# Single-Substitution Analysis of a Helical Minibinder Against a Crp/Fnr Family Transcriptional Regulator

## Sequences and site

The target was a Crp/Fnr family transcriptional regulator from Desulfovibrionales; the sequence used may represent one domain of it.

Target sequence: MTDTWKSIPIFDGLSDEELSHVREIFTEVAVRAGTHIISEGEEGDEMFILIDGKVKISKAMLIKGMSLPLSEVKNPRKVLANLDGTTFPVFGEIALIDNDQRSATVTVVEDSDFLITNRDIFFNLIQKHPVTGSKLLLKIGKRLSATVRRNNGELVKLTTALALALSRSS

Starting binder, 77 residues: SKQEEEDKEQLEILKALLQGFINLRQSIENDGFPEDPVIVEQLESIDDMKEIILSEIRDNGLASDEKVEELAKIAFN

All structures, contacts and effects on binding reported here were computed by a structure prediction model; none was measured in a laboratory.

The site combined several surfaces of the target. Helical residues Leu155, Leu158, Ala161 and Leu162 formed an apolar face, with Arg150, Asn151 and Arg168 offering charged and polar partners nearby. Strand residues Lys59, Lys78, Leu80 and Leu83 formed a second face, and loops around Pro89 to Gly92 and Ser103 bordered it.

In the starting model, the binder's first helix placed Leu17, Phe21 and Leu24 on the apolar helical face. Its second helix placed Asp47 in a salt bridge with target Lys78 and Glu44 against target Lys59. The loop between them, including Phe33 and Asp36, lay near target Leu83 and Glu93.

Each round tested one substitution in the working design, meaning the best design up to that point.

## 1. M49Q

Met49, in the binder's second helix, packed on target Leu162. The substitution replaced it with glutamine, a polar side chain of similar length.

As far as binding the target goes, M49Q was predicted to be strongly beneficial, and it was carried forward. Gln49 packed on target Thr159 instead of Leu162. Elsewhere, binder Glu29 gained packing on Ala81 and Leu83 and a side-chain hydrogen bond to the backbone of Asn82. A polar side chain may suit the neighbourhood of Thr159, although the new Glu29 contacts could also have contributed.

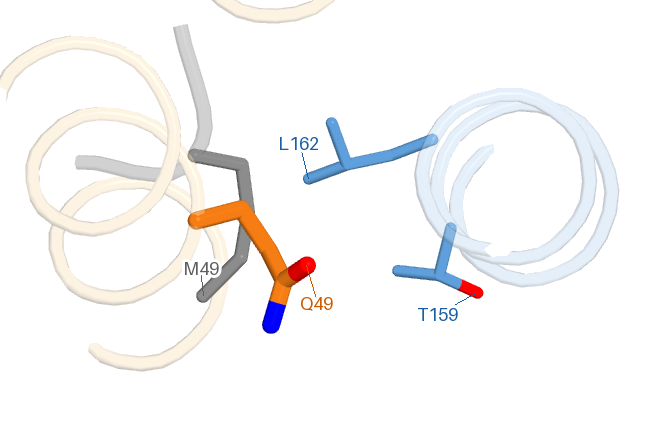
Close-up of M49Q, with the old side chain in gray, the new one in orange, and target residues Thr159 and Leu162 in blue. These views use one predicted model apiece and draw its polar contacts as dashes; the discussion ignores those that don't recur across predictions.

## 2. E29I

Glu29, in the first helix, packed on target Ala81 and Leu83, and its side chain hydrogen-bonded to the backbone of Asn82. Isoleucine took its place.

Logged E29I; predicted affinity for the target: improved. The variant became the working design. Ile29 kept the packing on Ala81 and Leu83 but gave up the hydrogen bond. The backbone of binder Asp31 gained a hydrogen bond to Arg143, while a few contacts of Glu35, Leu43 and Glu56 disappeared. The likely reason is that an apolar side chain matches Ala81 and Leu83 better than a charged one.

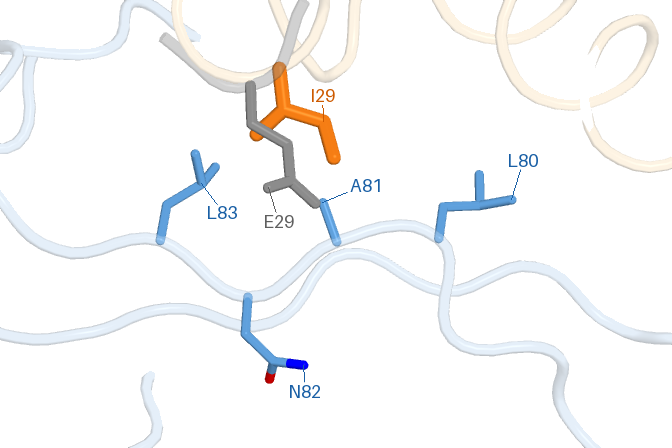
Close-up of E29I with target residues Leu80, Ala81, Asn82 and Leu83.

## 3. N30D

Asn30, next along the first helix, made only marginal contact with target Thr87. Aspartate has nearly the same shape but carries a negative charge.

Affinity annotation for N30D, as predicted: a large decline from the working design, which was kept. Asp30 had no lasting contact with the target. Elsewhere, Ile39 no longer packed on Leu144, and Gln42 lost its hydrogen bond to the backbone of Val148. The added charge may have been unfavourable, but the local contacts do not explain so large an effect.

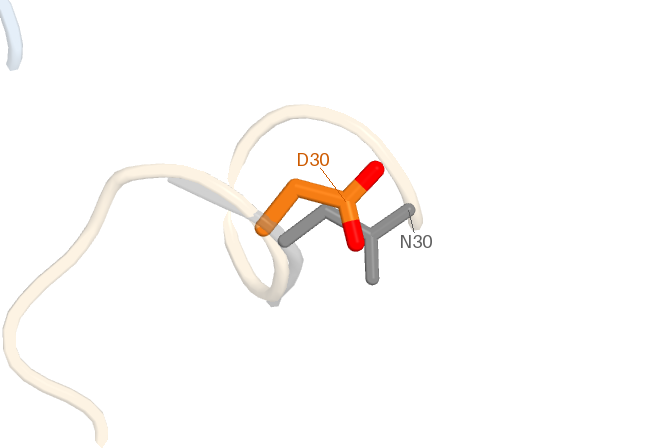
Close-up of N30D; no target residue is close enough to be drawn.

## 4. P34A

Pro34, in the loop between the helices, packed on target Ile57, Leu83, Pro89 and Phe91. Alanine is smaller and lacks the proline ring.

Variant P34A on the binder; predicted affinity decreased relative to the working design, which stayed in place. Ala34 only grazed Ile57, Ala81 and Leu83, and its contacts with Pro89 and Phe91 were gone. The hydrogen bond from the Asp31 backbone to Arg143 was also lost. The smaller side chain probably left too little apolar surface to cover this patch.

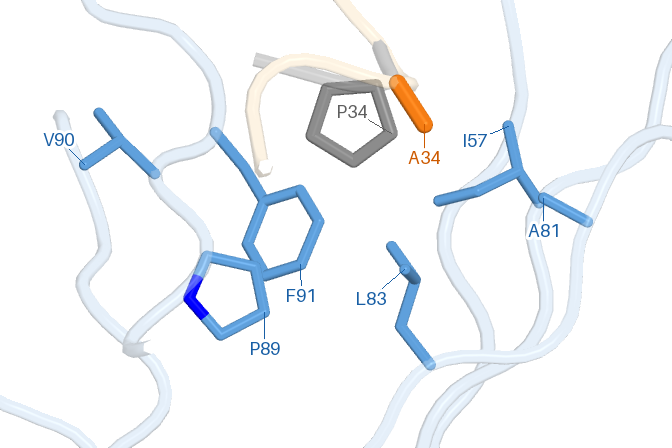
Close-up of P34A with target residues Ile57, Ala81, Leu83, Pro89, Val90 and Phe91.

## 5. I13S

Ile13, in the first helix, lay at the edge of the interface, with slight contact to target Ala165 and Arg168. Serine is smaller and polar.

As far as binding the target goes, I13S was predicted to be strongly detrimental, and it was not adopted. Ser13 retained only a slight contact with Ala165. In the loop, Glu35 gained contacts with Ile38, Phe91 and Ser103, while Gly32, Phe33 and Pro34 each lost one. Loss of apolar bulk may have mattered, but the small direct contact of Ile13 does not account for the size of the drop.

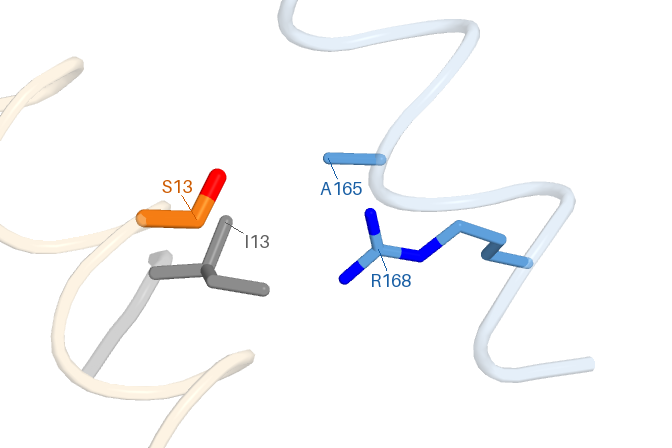
Close-up of I13S with target residues Ala165 and Arg168.

## 6. S45M

Ser45, in the second helix, came only just within reach of target Leu155. Methionine offered a longer, apolar side chain.

Logged S45M; predicted affinity for the target: much worsened. The working design was unchanged. Met45 settled into no stable contact with the target, not even with Leu155. Elsewhere, the loop shifted its contacts: Asp31 no longer packed on Thr147, nor Pro34 on Pro89. The larger side chain may have fitted poorly here, since its extra apolar surface found no partner on the target.

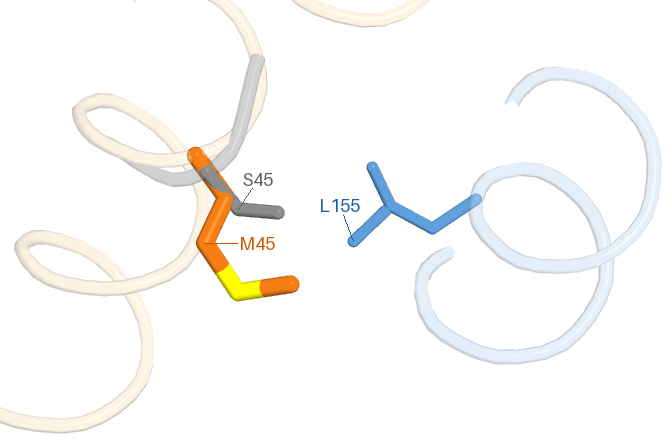
Close-up of S45M with target residue Leu155.

## 7. D36N

Asp36, in the loop, packed on target Glu93 and Leu144, placing two negative charges near each other. Asparagine is close in size but neutral.

Affinity annotation for D36N, as predicted: no clear departure from the working design, which was retained. Asn36 formed a hydrogen bond to Glu93. Pro37, Ile52 and Glu56 gained contacts elsewhere, while Ile39 lost its packing on Leu144. Removing the like-charge pair might have been expected to help, but any gain was perhaps offset by the changes around it.

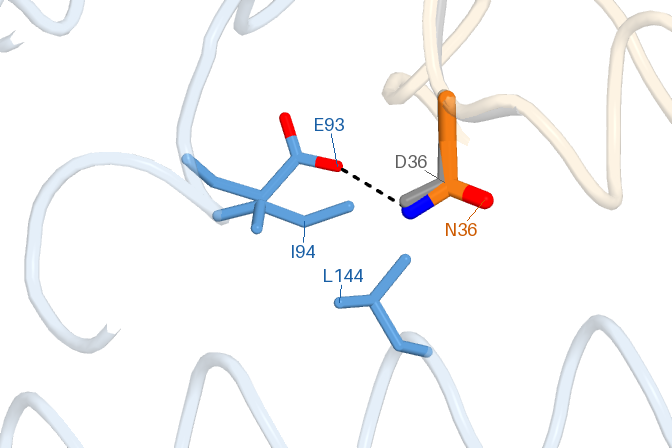
Close-up of D36N with target residues Glu93, Ile94 and Leu144.

## 8. E35D

Glu35, in the loop, packed on target Val106. Its side chain hydrogen-bonded to the backbone of Gly92, its own backbone hydrogen-bonded to Ser103, and its charge lay close to Glu93 and Asp100. Aspartate keeps the charge on a shorter side chain.

Variant E35D on the binder; predicted affinity strongly decreased relative to the working design, which was kept. Asp35 still bonded to Gly92 and Ser103, and it gained packing on Ile38 and a salt bridge with Arg102. It lost Val106, and contacts of Asp31, Gly32 and Pro34 disappeared. The shorter side chain may have disturbed the loop, though the direct contacts alone would not suggest such a large loss.

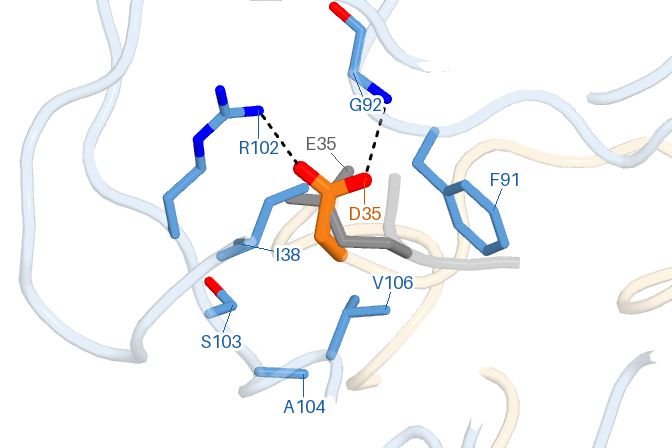
Close-up of E35D with target residues Ile38, Phe91, Gly92, Arg102, Ser103, Ala104 and Val106.

## 9. F21I

Phe21, in the first helix, packed on target Leu155, Leu158 and Thr159. Isoleucine is apolar too, but smaller and not aromatic.

As far as binding the target goes, F21I was predicted to be strongly detrimental, and it was set aside. Ile21 packed on Leu158 alone. In the loop, Asp36 moved its packing from Glu93 to Ile94, and Pro34 lost Pro89. The smaller side chain probably could not cover the surface that the phenylalanine ring had filled.

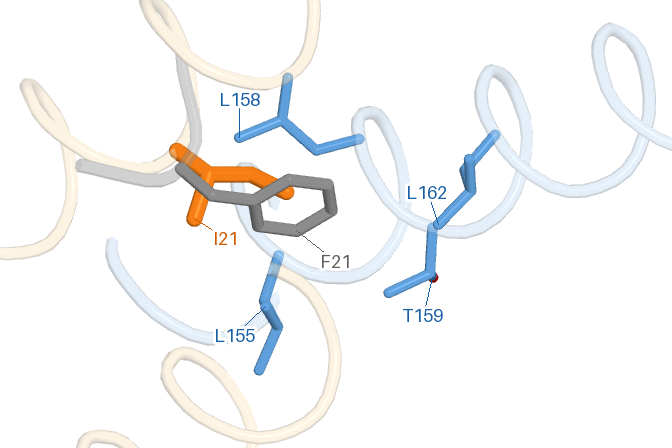
Close-up of F21I with target residues Leu155, Leu158, Thr159 and Leu162.

## 10. Q10M

Gln10, near the start of the first helix, hydrogen-bonded through its side chain to the backbone of target Ala165 and packed on Ser169. Methionine is similar in length but apolar.

Logged Q10M; predicted affinity for the target: much worsened. The working design stood. Met10 still packed on Ser169, but the hydrogen bond to Ala165 was gone, and no other contact changed. The loss of that bond is the most likely reason, since methionine's side chain cannot replace it.

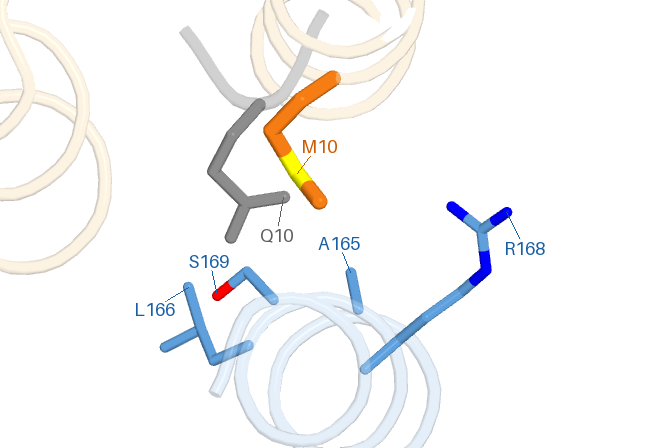
Close-up of Q10M with target residues Ala165, Leu166, Arg168 and Ser169.

## 11. E44M

Glu44, in the second helix, packed on target Lys59. Methionine removed the negative charge while keeping a long side chain.

Affinity annotation for E44M, as predicted: a large decline from the working design, which was retained. Met44 packed on Lys78 rather than Lys59. Glu35 gained a salt bridge with Arg102, while Asp31, Phe33 and Pro34 each lost a contact. A negative charge probably suits this lysine-rich area better than an apolar side chain.

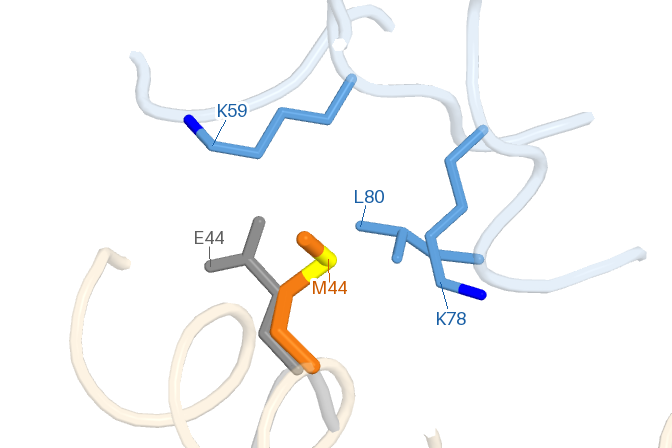
Close-up of E44M with target residues Lys59, Lys78 and Leu80.

## 12. F21T

This round returned to Phe21, which in the working design still packed on target Leu155, Leu158 and Thr159. Threonine is much smaller and partly polar.

Variant F21T on the binder; predicted affinity strongly decreased relative to the working design, which was unchanged. Thr21 retained only a faint contact with Leu158. Glu9 gained a salt bridge with Arg168, but several loop contacts rearranged, and Gly32 lost its backbone hydrogen bond with Val90. As with isoleucine, too little side chain probably remained to cover the apolar surface.

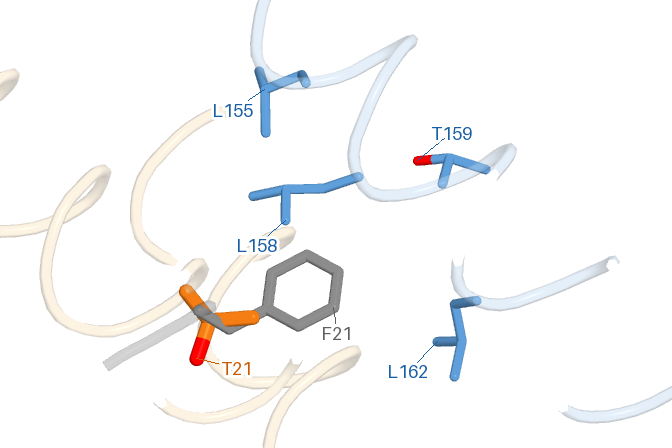
Close-up of F21T with target residues Leu155, Leu158, Thr159 and Leu162.

## 13. E44L

Glu44, packed on target Lys59, was replaced this time by leucine, which is apolar and branched.

As far as binding the target goes, E44L was predicted to be strongly detrimental, and it was not carried forward. Leu44 packed on both Lys59 and Lys78, so it touched more of the target than glutamate had. Phe21 also gained Leu162, while Asp31, Gly32 and Phe33 lost contacts. Loss of the negative charge beside the lysines fits this result and that of E44M.

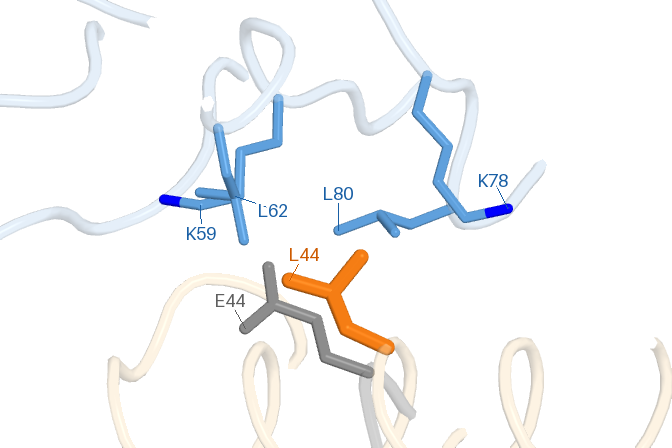
Close-up of E44L with target residues Lys59, Leu62, Lys78 and Leu80.

## 14. R25V

Arg25, in the first helix, hydrogen-bonded through its side chain to the backbone of target Leu80. Valine is short and apolar.

Logged R25V; predicted affinity for the target: much worsened. The working design was kept. The model did not place this variant reliably, so its contacts cannot be described. Valine's side chain cannot form the hydrogen bond that arginine made, which may be part of the reason.

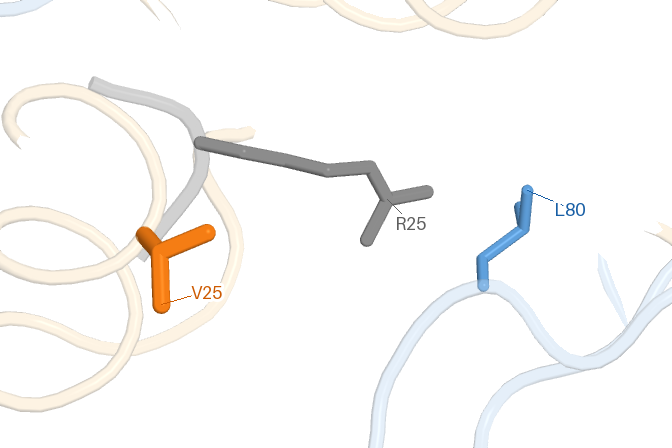
Close-up of R25V, laid onto the earlier design's pose, with target residue Leu80.

## 15. E35Q

Glu35 bonded to target Gly92 and Ser103, packed on Val106, and lay close to the like charges of Glu93 and Asp100. Glutamine keeps the length but removes the charge.

Affinity annotation for E35Q, as predicted: about level with the working design, which was retained. Gln35 preserved both hydrogen bonds and the Val106 packing, and added packing on Ile38. Glu9 also gained a salt bridge with Arg168. Preserved length and hydrogen bonding may explain why losing the charge changed so little.

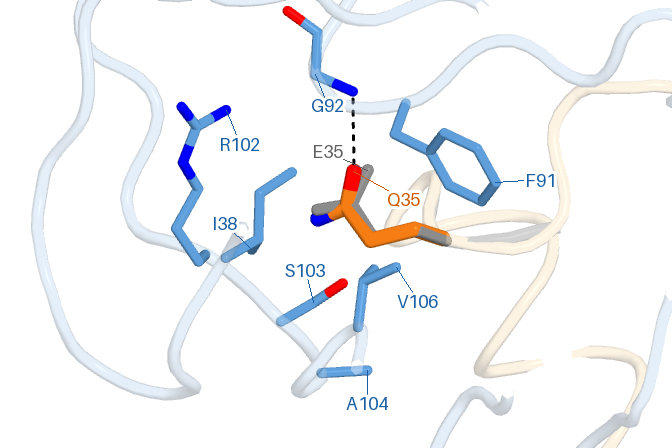
Close-up of E35Q with target residues Ile38, Phe91, Gly92, Arg102, Ser103, Ala104 and Val106.

## 16. F21W

Phe21, on target Leu155, Leu158 and Thr159, was replaced by tryptophan, which is aromatic but larger.

Variant F21W on the binder; predicted affinity strongly decreased relative to the working design, which remained the best. Trp21 packed on the same three residues. Elsewhere, Asp31 lost Thr147, Gly32 lost its bond with Val90, and Phe33 moved from Val90 to Ile94. The direct contacts do not explain the drop; the extra bulk may have disturbed the fit.

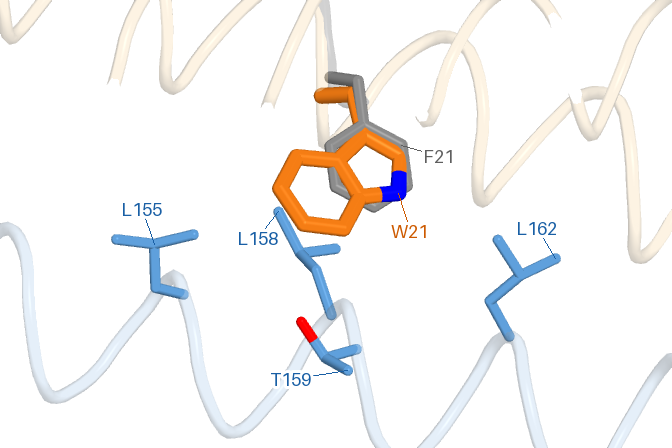
Close-up of F21W with target residues Leu155, Leu158, Thr159 and Leu162.

## Final design

The best design overall carried M49Q and E29I, and its predicted affinity was far better than that of the starting binder.

Final binder: SKQEEEDKEQLEILKALLQGFINLRQSIINDGFPEDPVIVEQLESIDDQKEIILSEIRDNGLASDEKVEELAKIAFN

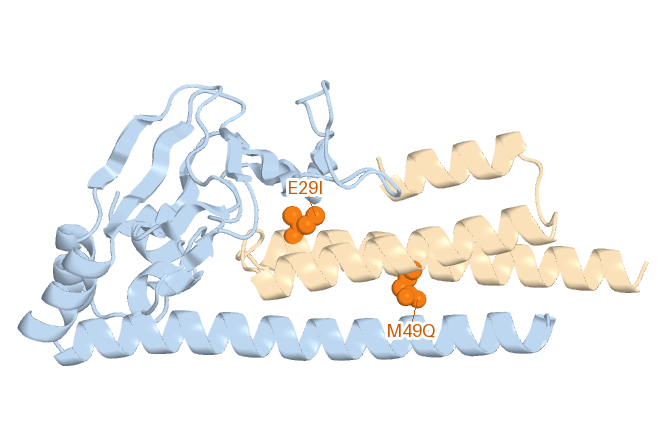
The whole final complex, with the target in pale blue, the binder in pale orange, and the side chains that differ from the start as orange spheres.

## What this target wants from a binder

The predictions favored a phenylalanine at position 21, facing target Leu155, Leu158 and Thr159. Smaller side chains lost contact there, and the larger tryptophan also fared much worse. Leu17 and Leu24 packed on the same helical face, but neither was tested.

At position 29, an apolar side chain was favored against Ala81 and Leu83. At position 49, glutamine near Thr159 was favored over methionine, although other contacts changed in the same round. Proline at 34 was favored over alanine for covering the patch around Pro89 and Phe91.

Polar and charged side chains also mattered. Glutamine at 10 and arginine at 25 were favored where they could bond to the target's backbone, and glutamate at 44 was favored beside Lys59 and Lys78. At 35, the length of glutamate or glutamine appeared more important than charge, while at 36 aspartate and asparagine were predicted to be nearly equivalent.

The predictions advise against apolar replacements at 10, 25 and 44, and against shortening residue 35. They also favored leaving Ile13, Asn30 and Ser45 as they were: each made little direct contact, yet the one substitution tried at each was predicted to be costly, for reasons the contacts leave unclear.